The starting design was a nanobody modelled with its CDR2 and neighboring framework lying against the helices of its target, an ArsR/SmtB family metalloregulatory transcription factor from an unclassified Microbacterium.

Target sequence: MTTGMAEVFRALAHEDRLAMLEHLRGARRGQAGVLELAEASDISRFAASHHLGVLRTAGLIVMSKQSHRHLHRVDGTALRAIEDWAYRFDPQENAAHTA

Starting nanobody: QVQLQESGGGLVQAGGSLRLSCAASGSTVSTNSLTWYRQAPGKQREWVATMLVSGIELYASSVEGRFTLSRDNAKNTVYLQMNSLKPEDTAVYYCNLNEDGVDYWGQGTQVTVSS

Predicted starting complex, target first:
């Protein structure tokens, strides 16, 4: 069993990977292939392919085949889990009972 | 379209075990992440655990080490094995699948842990 939260945070800790996630958010239908992502991030196709593998292994993106192309999209569930996890440390959580 | 069917809930004594199932139709568990939430009477819904497409498992600290996710892609089902159950685990357990930004929920299954 993996220490999943640390693995997800490790995958997010790179500027090119953050930029790819931002690009995917704005992409048509929220999907993009490796060439588009490489061009958007100003990196080689090989570097982009590596970063996509890291994001996919961490569960931050999913890949689908459409015809002969691999398209990637963000899986917001991993980010929602991070948000749910982080909110548990918010002191404001206890104050909600006094409103 | 997308439907989730929870099962496996019931009444169990503290220290016991239950296995919850979430069977999906109209969508696939191999290509979408699936999350378990629970809600006890008078409380807000609480995140319990998430099975990511990659197979990575994320757990709330209150259940880590006691609850275990697993996935059977052939049956299109995600399981939540709950061991060492405590009265505070008493709740309705819901599975959630998010596909293309749309959340789908099951009807929930009741878990009651008696002391």
């Amino acid at each position: 069993m993996t220490t999943g939260m640390a693995e997800v945070f490790r995958a997010l800790a790179h500027e090119d990977r953050l930029a790819m996630l931002e690009h995917l958010r704005g992409a048509r239908r929220g999907q993009a292939g490796v060439l588009e992502l490489a061009e958007a991030s100003d990196i080689s196709r090989f570097a982009a392919s590596h970063h996509l593998g890291v994001l996919r292994t961490a569960g931050l993106i999913v890949m689908s085949k459409q015809s002969h192309r691999h398209l990637h999209r963000v899986d917001g569930t991993a980010l929602r889990a991070i948000e749910d996890w982080a909110y548990r440390f918010d002191p404001q959580e206890n104050a909600a009972h006094t409103a | 379209q997308v439907q989730l069917q929870e099962s496996g809930g019931g009444l169990v004594q503290a220290g016991g075990s239950l296995r919850l199932s979430c069977a999906a139709s109209g969508s696939t568990v191999s290509t979408n992440s699936l999350t378990w939430y629970r809600q006890a009477p008078g409380k807000q819904r609480e995140w319990v655990a998430t099975m990511l497409v990659s197979g990575i498992e994320l757990y709330a600290s209150s259940v880590e080490g006691r609850f275990t996710l697993s996935r059977d892609n052939a049956k299109n089902t995600v399981y939540l094995q709950m061991n060492s159950l405590k009265p505070e685990d008493t709740a309705v357990y819901y599975c959630n699948l998010n596909e293309d930004g749309v959340d789908y929920w099951g009807q929930g299954t009741q878990v009651t842990v008696s002391s």

Nothing was measured in a lab: the structures were predicted, and every effect was judged from the computed interface. Residues are numbered sequentially along each chain, not by an antibody scheme.

In CDR2, I56 lay against target G4, E7 and A58, L58 against target G4 and M5, and L52 against target G59 and A78. Framework W47 covered target A81 and D84, and S33 in CDR1 hydrogen-bonded to target D75. Binder E46, D100 and D103 formed salt bridges with target R88, R73 and R80, respectively. Each step was made on, and compared with, the best design so far, called the template.

The first step combined E57L, L58P and D103Y, and was computed to be unfavorable. The variant could not be placed reliably on the target. Proline may have distorted CDR2 where leucine had met target G4 and M5, and tyrosine could not replace the charge paired with target R80, but these effects were not separable.

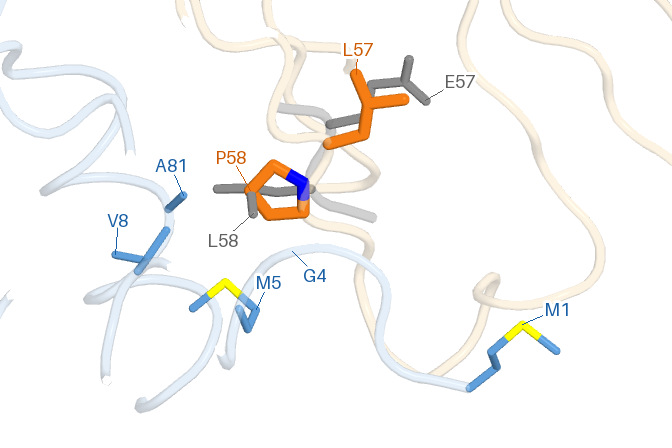
L58P and E57L near target M1, G4, M5, V8 and A81, with old side chains gray, new ones orange and target residues blue. Only one of the repeated predictions is pictured each time, with dashes for its possible hydrogen bonds; a bond that most other predictions lack is treated as absent in the text.

S54Y with E57Q gave a poorer predicted binder. Binder S54 had hydrogen-bonded to the backbone of target T57, while E57 only grazed target G4. No convincing complex emerged, so I can only suggest that tyrosine was too large for such a close approach.

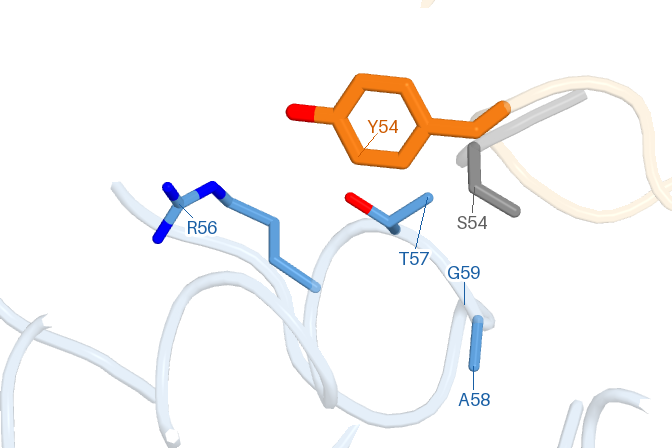
S54Y beside target R56, T57, A58 and G59.

The next step, T50I with G101F, was computed to be favorable and became the template. In CDR3, glycine had made no consistent contact, whereas phenylalanine spread across target Q31 and strand residues V62, M63, S64, L71, H72 and R73. Binder I50 settled against target T77, which threonine had only brushed. The nanobody shifted, bringing L58 onto target V8 while giving up the S33 hydrogen bond and the E46 salt bridge. Burial of the ring was a plausible source of the gain, though this step did not separate the substitutions.

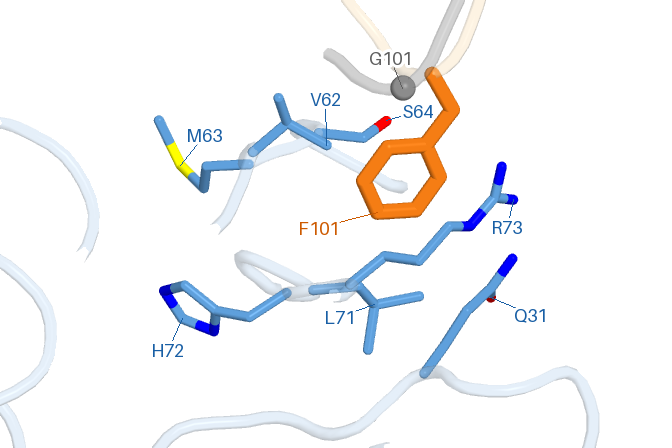
G101F among target Q31, V62, M63, S64, L71, H72 and R73, with the old binder laid onto the new pose.

I56P with D100Y left predicted binding about the same, and was not kept. Proline preserved the contacts with target G4 and E7 and added A58. Binder D100, by now hydrogen-bonded to target S64, gave way to a tyrosine resting on target R73. The pose shifted, restoring the S33 bond to target D75 but taking L58 off target V8, so gains and losses may have cancelled.

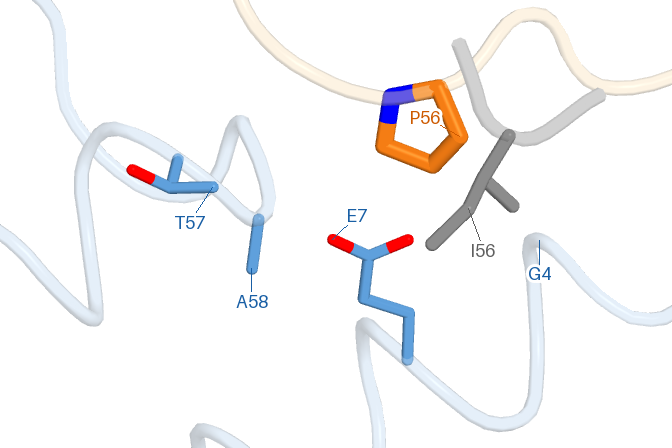
I56P beside target G4, E7, T57 and A58.

Together, E57L, D100A and F101G were computed to be roughly neutral, and the template stood. The ring's contacts and the hydrogen bond to target S64 disappeared, while L57 stayed marginal. The nanobody moved, however, so that S33 regained target D75 and T77 and I50 reached target A81. That rearrangement may have compensated for the losses in CDR3.

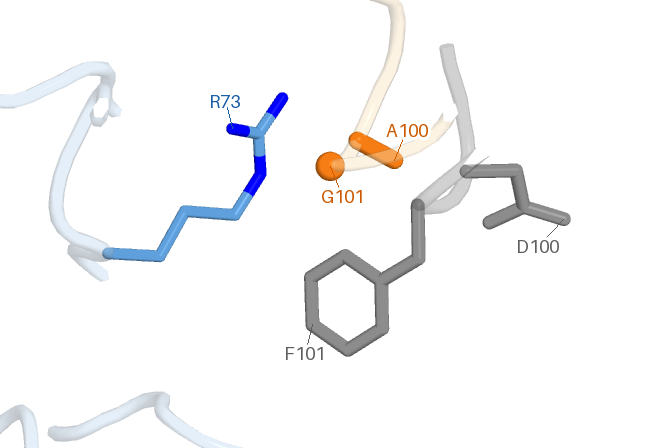
F101G and D100A near target R73, with the old binder laid onto the new pose.

F101I alone produced a far poorer predicted binder, with no dependable pose. Hydrophobicity was evidently not enough at the target's strands. A side chain that branches close to the backbone probably fits badly where a flat ring had lain.

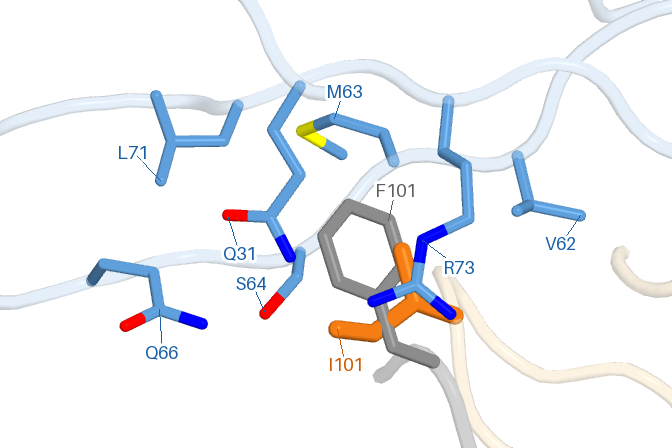
F101I near target Q31, V62, S64, L71 and R73, with the variant laid onto the template's pose.

Pairing I56L with N98Y was computed to be strongly unfavorable. Binder I56 had touched target G4 and E7, and N98 had rested on target V62. Tyrosine might have crowded that strand, but without a credible complex the leucine could not be cleared either.

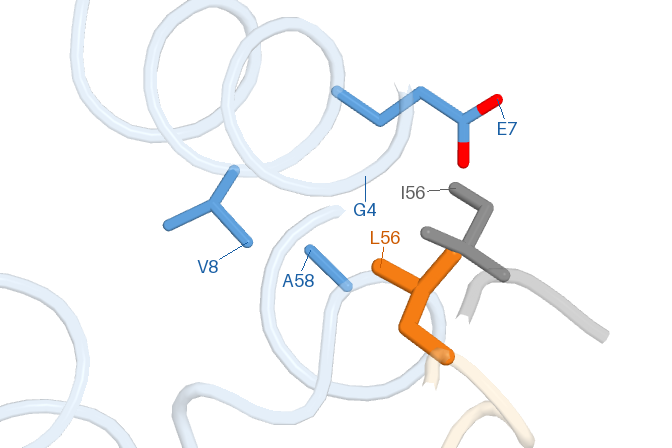
I56L beside target G4, E7, V8 and A58.

S33H with I56Q made a better predicted binder, and both were carried forward. Where serine had only skimmed target G59, histidine lay against G59 and D75 and hydrogen-bonded to the latter. Glutamine hydrogen-bonded to target T3 and the backbone of G4. Binder S54 also gained a bond to target E7, although L58 lost target V8. Both new side chains seemed to suit their polar neighbors.

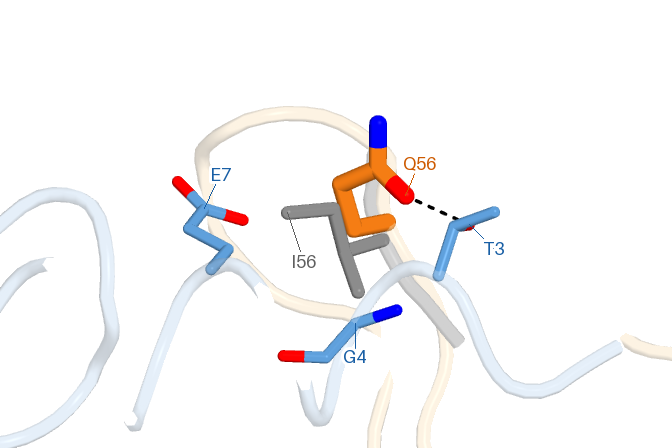
I56Q beside target T3, G4 and E7.

L52D and Y59W came next and gave a much poorer predicted binder, whose position was unresolved. Binder L52 had leaned on target A58, while Y59 hardly reached target M1. Burying a carboxylate at a nonpolar contact would be costly, though the bulky tryptophan may have contributed.

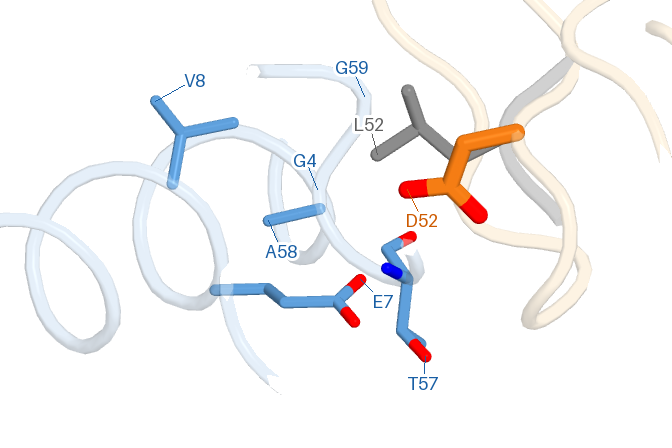
L52D near target G4, E7, V8 and A58, with the variant laid onto the template's pose.

The step joining T35L and N98W was computed to be highly unfavorable. Binder T35 had sat against target T77, and N98 against target V62. The variant had no trustworthy pose. Both aromatic replacements of N98 had now accompanied large losses, suggesting limited room, but neither was tested alone.

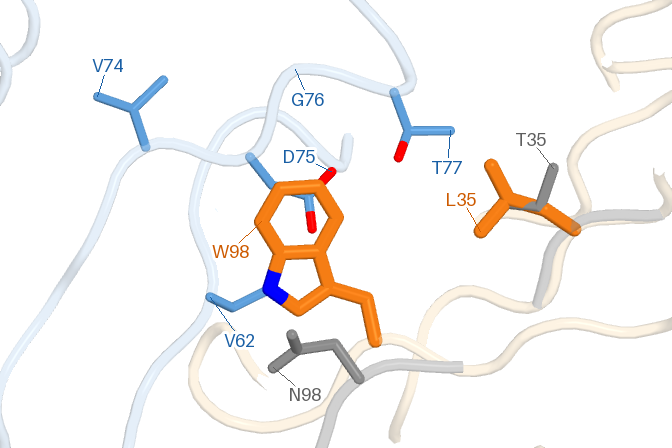
N98W and T35L near target V62, D75 and T77, with the variant laid onto the template's pose.

On its own, E57G was computed to be favorable, and it entered the template. Glutamate had merely grazed target M1 and G4, and glycine stayed peripheral. Binder L58 recovered target V8, while H33 lost target G59 and Q56 lost its bond to the target backbone. These contacts did not clearly explain the gain; glycine's flexibility may have let CDR2 settle more comfortably.

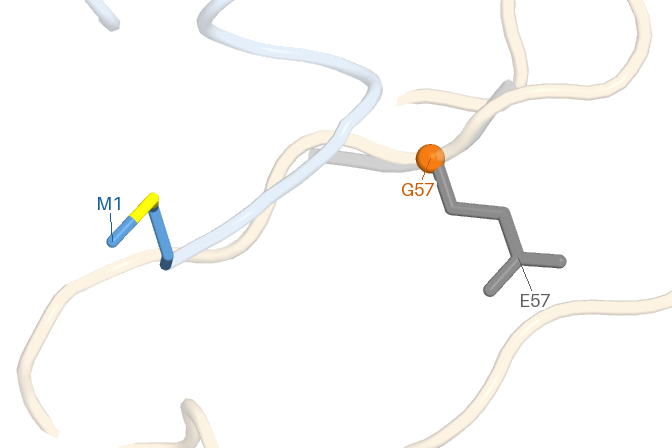
E57G near target M1.

With L58V and F101V, the nanobody became a far poorer predicted binder. Its L58 had reached target G4, M5, V8 and A81, and F101 had covered the strands while its backbone hydrogen-bonded to target R73. No reliable arrangement was found. Short, branched valine probably matched one or both surfaces badly, echoing F101I.

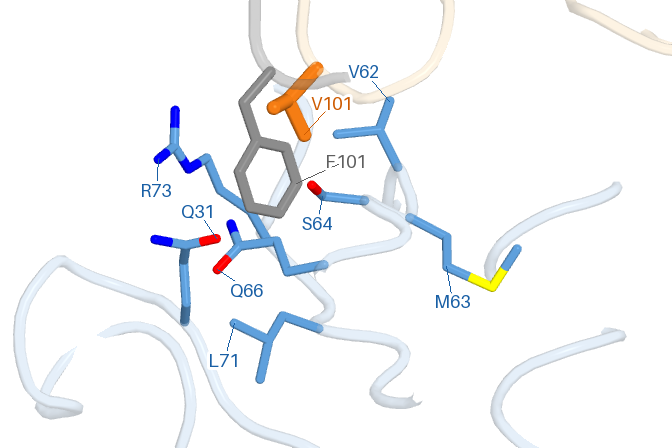
F101V near target Q31, V62, S64, L71 and R73.

The combination of T28S, Q56S and L58I gave a better predicted binder and became the template. Binder S56 stayed against target T3 and hydrogen-bonded to E7, while I58 kept target G4 and M5 but released V8 and A81. Binder H33 regained target G59, and L52 met target G4. Position 28 made no lasting contact before or after, so I suspect the CDR2 substitutions mattered more, although none was isolated.

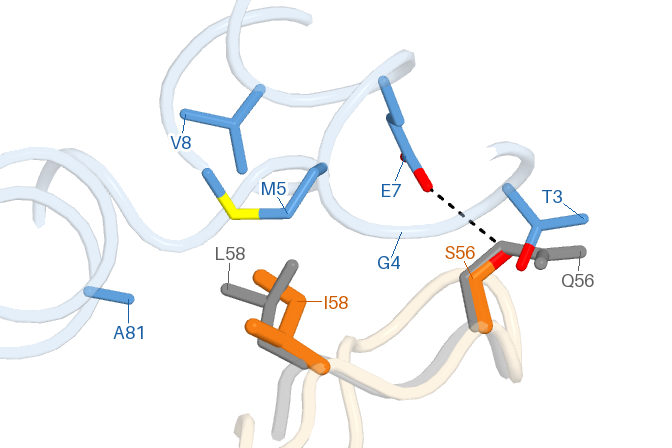
L58I and Q56S near target T3, G4, M5, E7, V8 and A81.

H33A with F101K was computed to be strongly unfavorable, and left the binding mode undefined. Alanine could not make histidine's hydrogen bond to target D75, and lysine would replace the ring with a positive charge near target R73. Either could have done the damage.

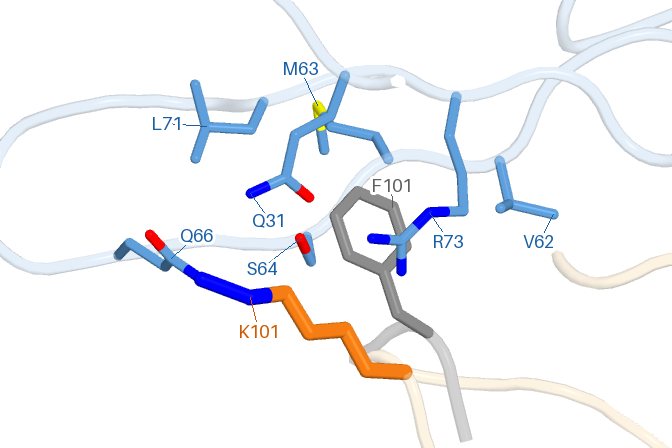
F101K near target Q31, V62, S64, L71 and R73.

G57N, I58Q and D100Y together yielded a much poorer predicted binder that could not be positioned with confidence. They removed the flexible glycine, the nonpolar side chain on target G4 and M5, and the aspartate bonded to target S64. Because D100Y had appeared in a neutral step, it could not simply be blamed here.

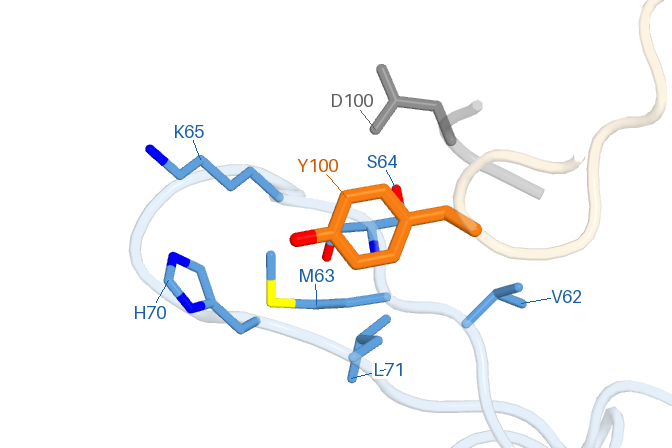
D100Y near target V62, M63, S64, K65 and L71, with the variant laid onto the template's pose.

I58L with F101G was computed to be very unfavorable. Leucine recovered target V8 and A81, but glycine only brushed the strands, and binder H33 and T35 lost packing against target G59, D75 and T77. Neither the broader leucine contact nor new hydrogen bonds from binder S61 to target D84 made up the difference.

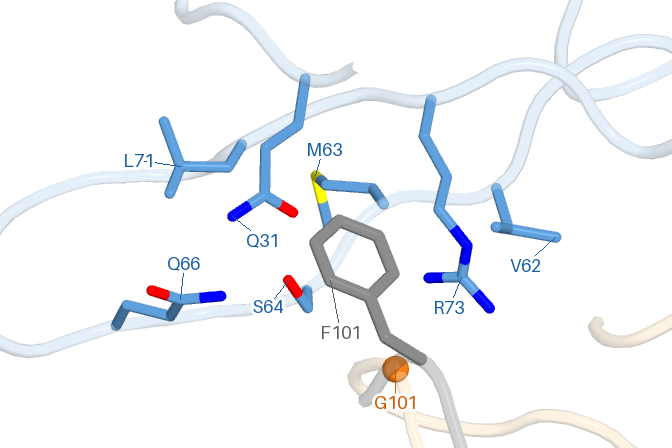
F101G near target Q31, V62, M63, S64 and R73.

Combining H33S with F101G gave a far poorer predicted binder. Serine lost hold of target G59 and D75, while glycine offered a backbone hydrogen bond to target M63 in place of the ring's packing. The bonds from binder W47 to target D84 and from D100 to target S64 also went, although binder Y37 gained one to target T77.

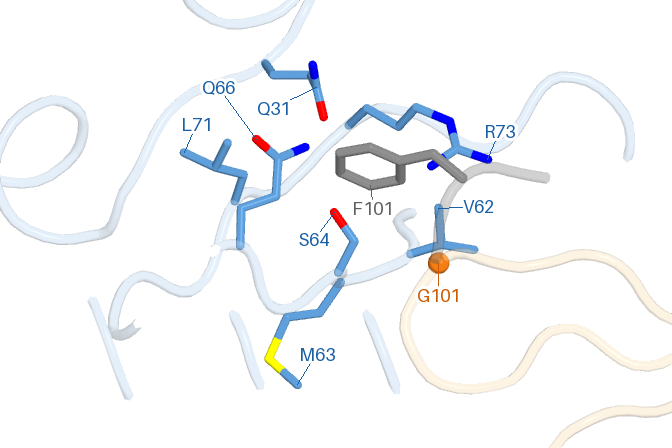
F101G beside target V62, M63, S64, Q66 and L71.

F101G by itself was computed to be strongly unfavorable. Glycine again bonded to the backbone of target M63, but the ring's contacts vanished, along with H33 packing on target D75, T35 packing on target T77 and the W47 bond to target D84. This isolated the phenylalanine's value and suggested that it steadied the wider interface. Its loss had been tolerated alongside E57L and D100A in an earlier template, so that value apparently depended on the surrounding sequence.

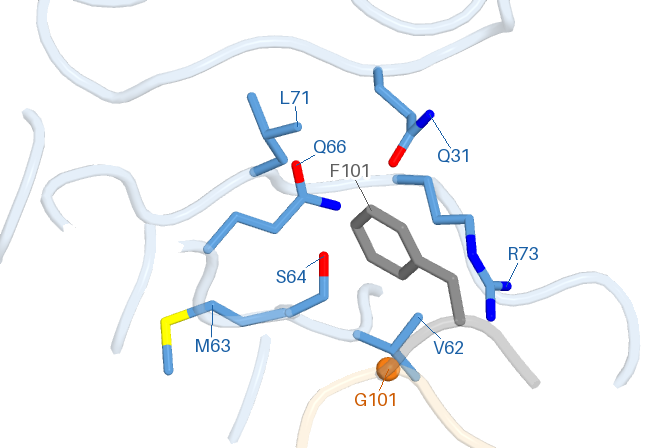
F101G among target Q31, V62, M63, S64, L71 and R73.

The best design was therefore the one reached with T28S, Q56S and L58I. It had a confidently modelled interface and was a far better predicted binder than the start, from which it differed by T28S, S33H, T50I, I56S, E57G, L58I and G101F.

Final nanobody: QVQLQESGGGLVQAGGSLRLSCAASGSSVSTNHLTWYRQAPGKQREWVAIMLVSGSGIYASSVEGRFTLSRDNAKNTVYLQMNSLKPEDTAVYYCNLNEDFVDYWGQGTQVTVSS

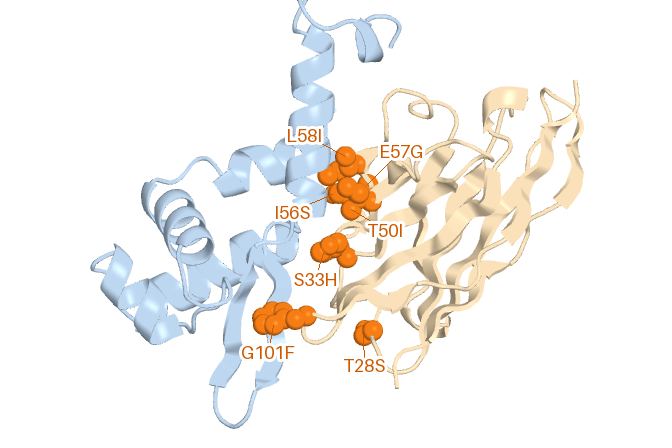
The final complex, with the target pale blue, the binder pale orange and side chains that differ from the start as orange spheres.

The predictions favor a binder that spans the target's strands and helices. On the strands, they favor phenylalanine at binder position 101, with N98 on target V62 and D100 bonded to target S64. In the middle, the preferred design has H33 bonded to target D75, with T35 and I50 on target T77, while W47 covers target A81 and D84. Along the target's first helix, it uses small hydrogen-bond donors at binder positions 54 and 56 for target E7, aliphatic side chains at 52 and 58 around target G4 and M5, and glycine at 57. Only F101 and G57 are supported by single substitutions. The predictions argue most clearly against exchanging that ring for isoleucine or, in the final setting, glycine. More tentatively, they disfavor valine or lysine there, bulky aromatics at binder positions 54 and 98, a charge at 52, and proline or a polar side chain at 58.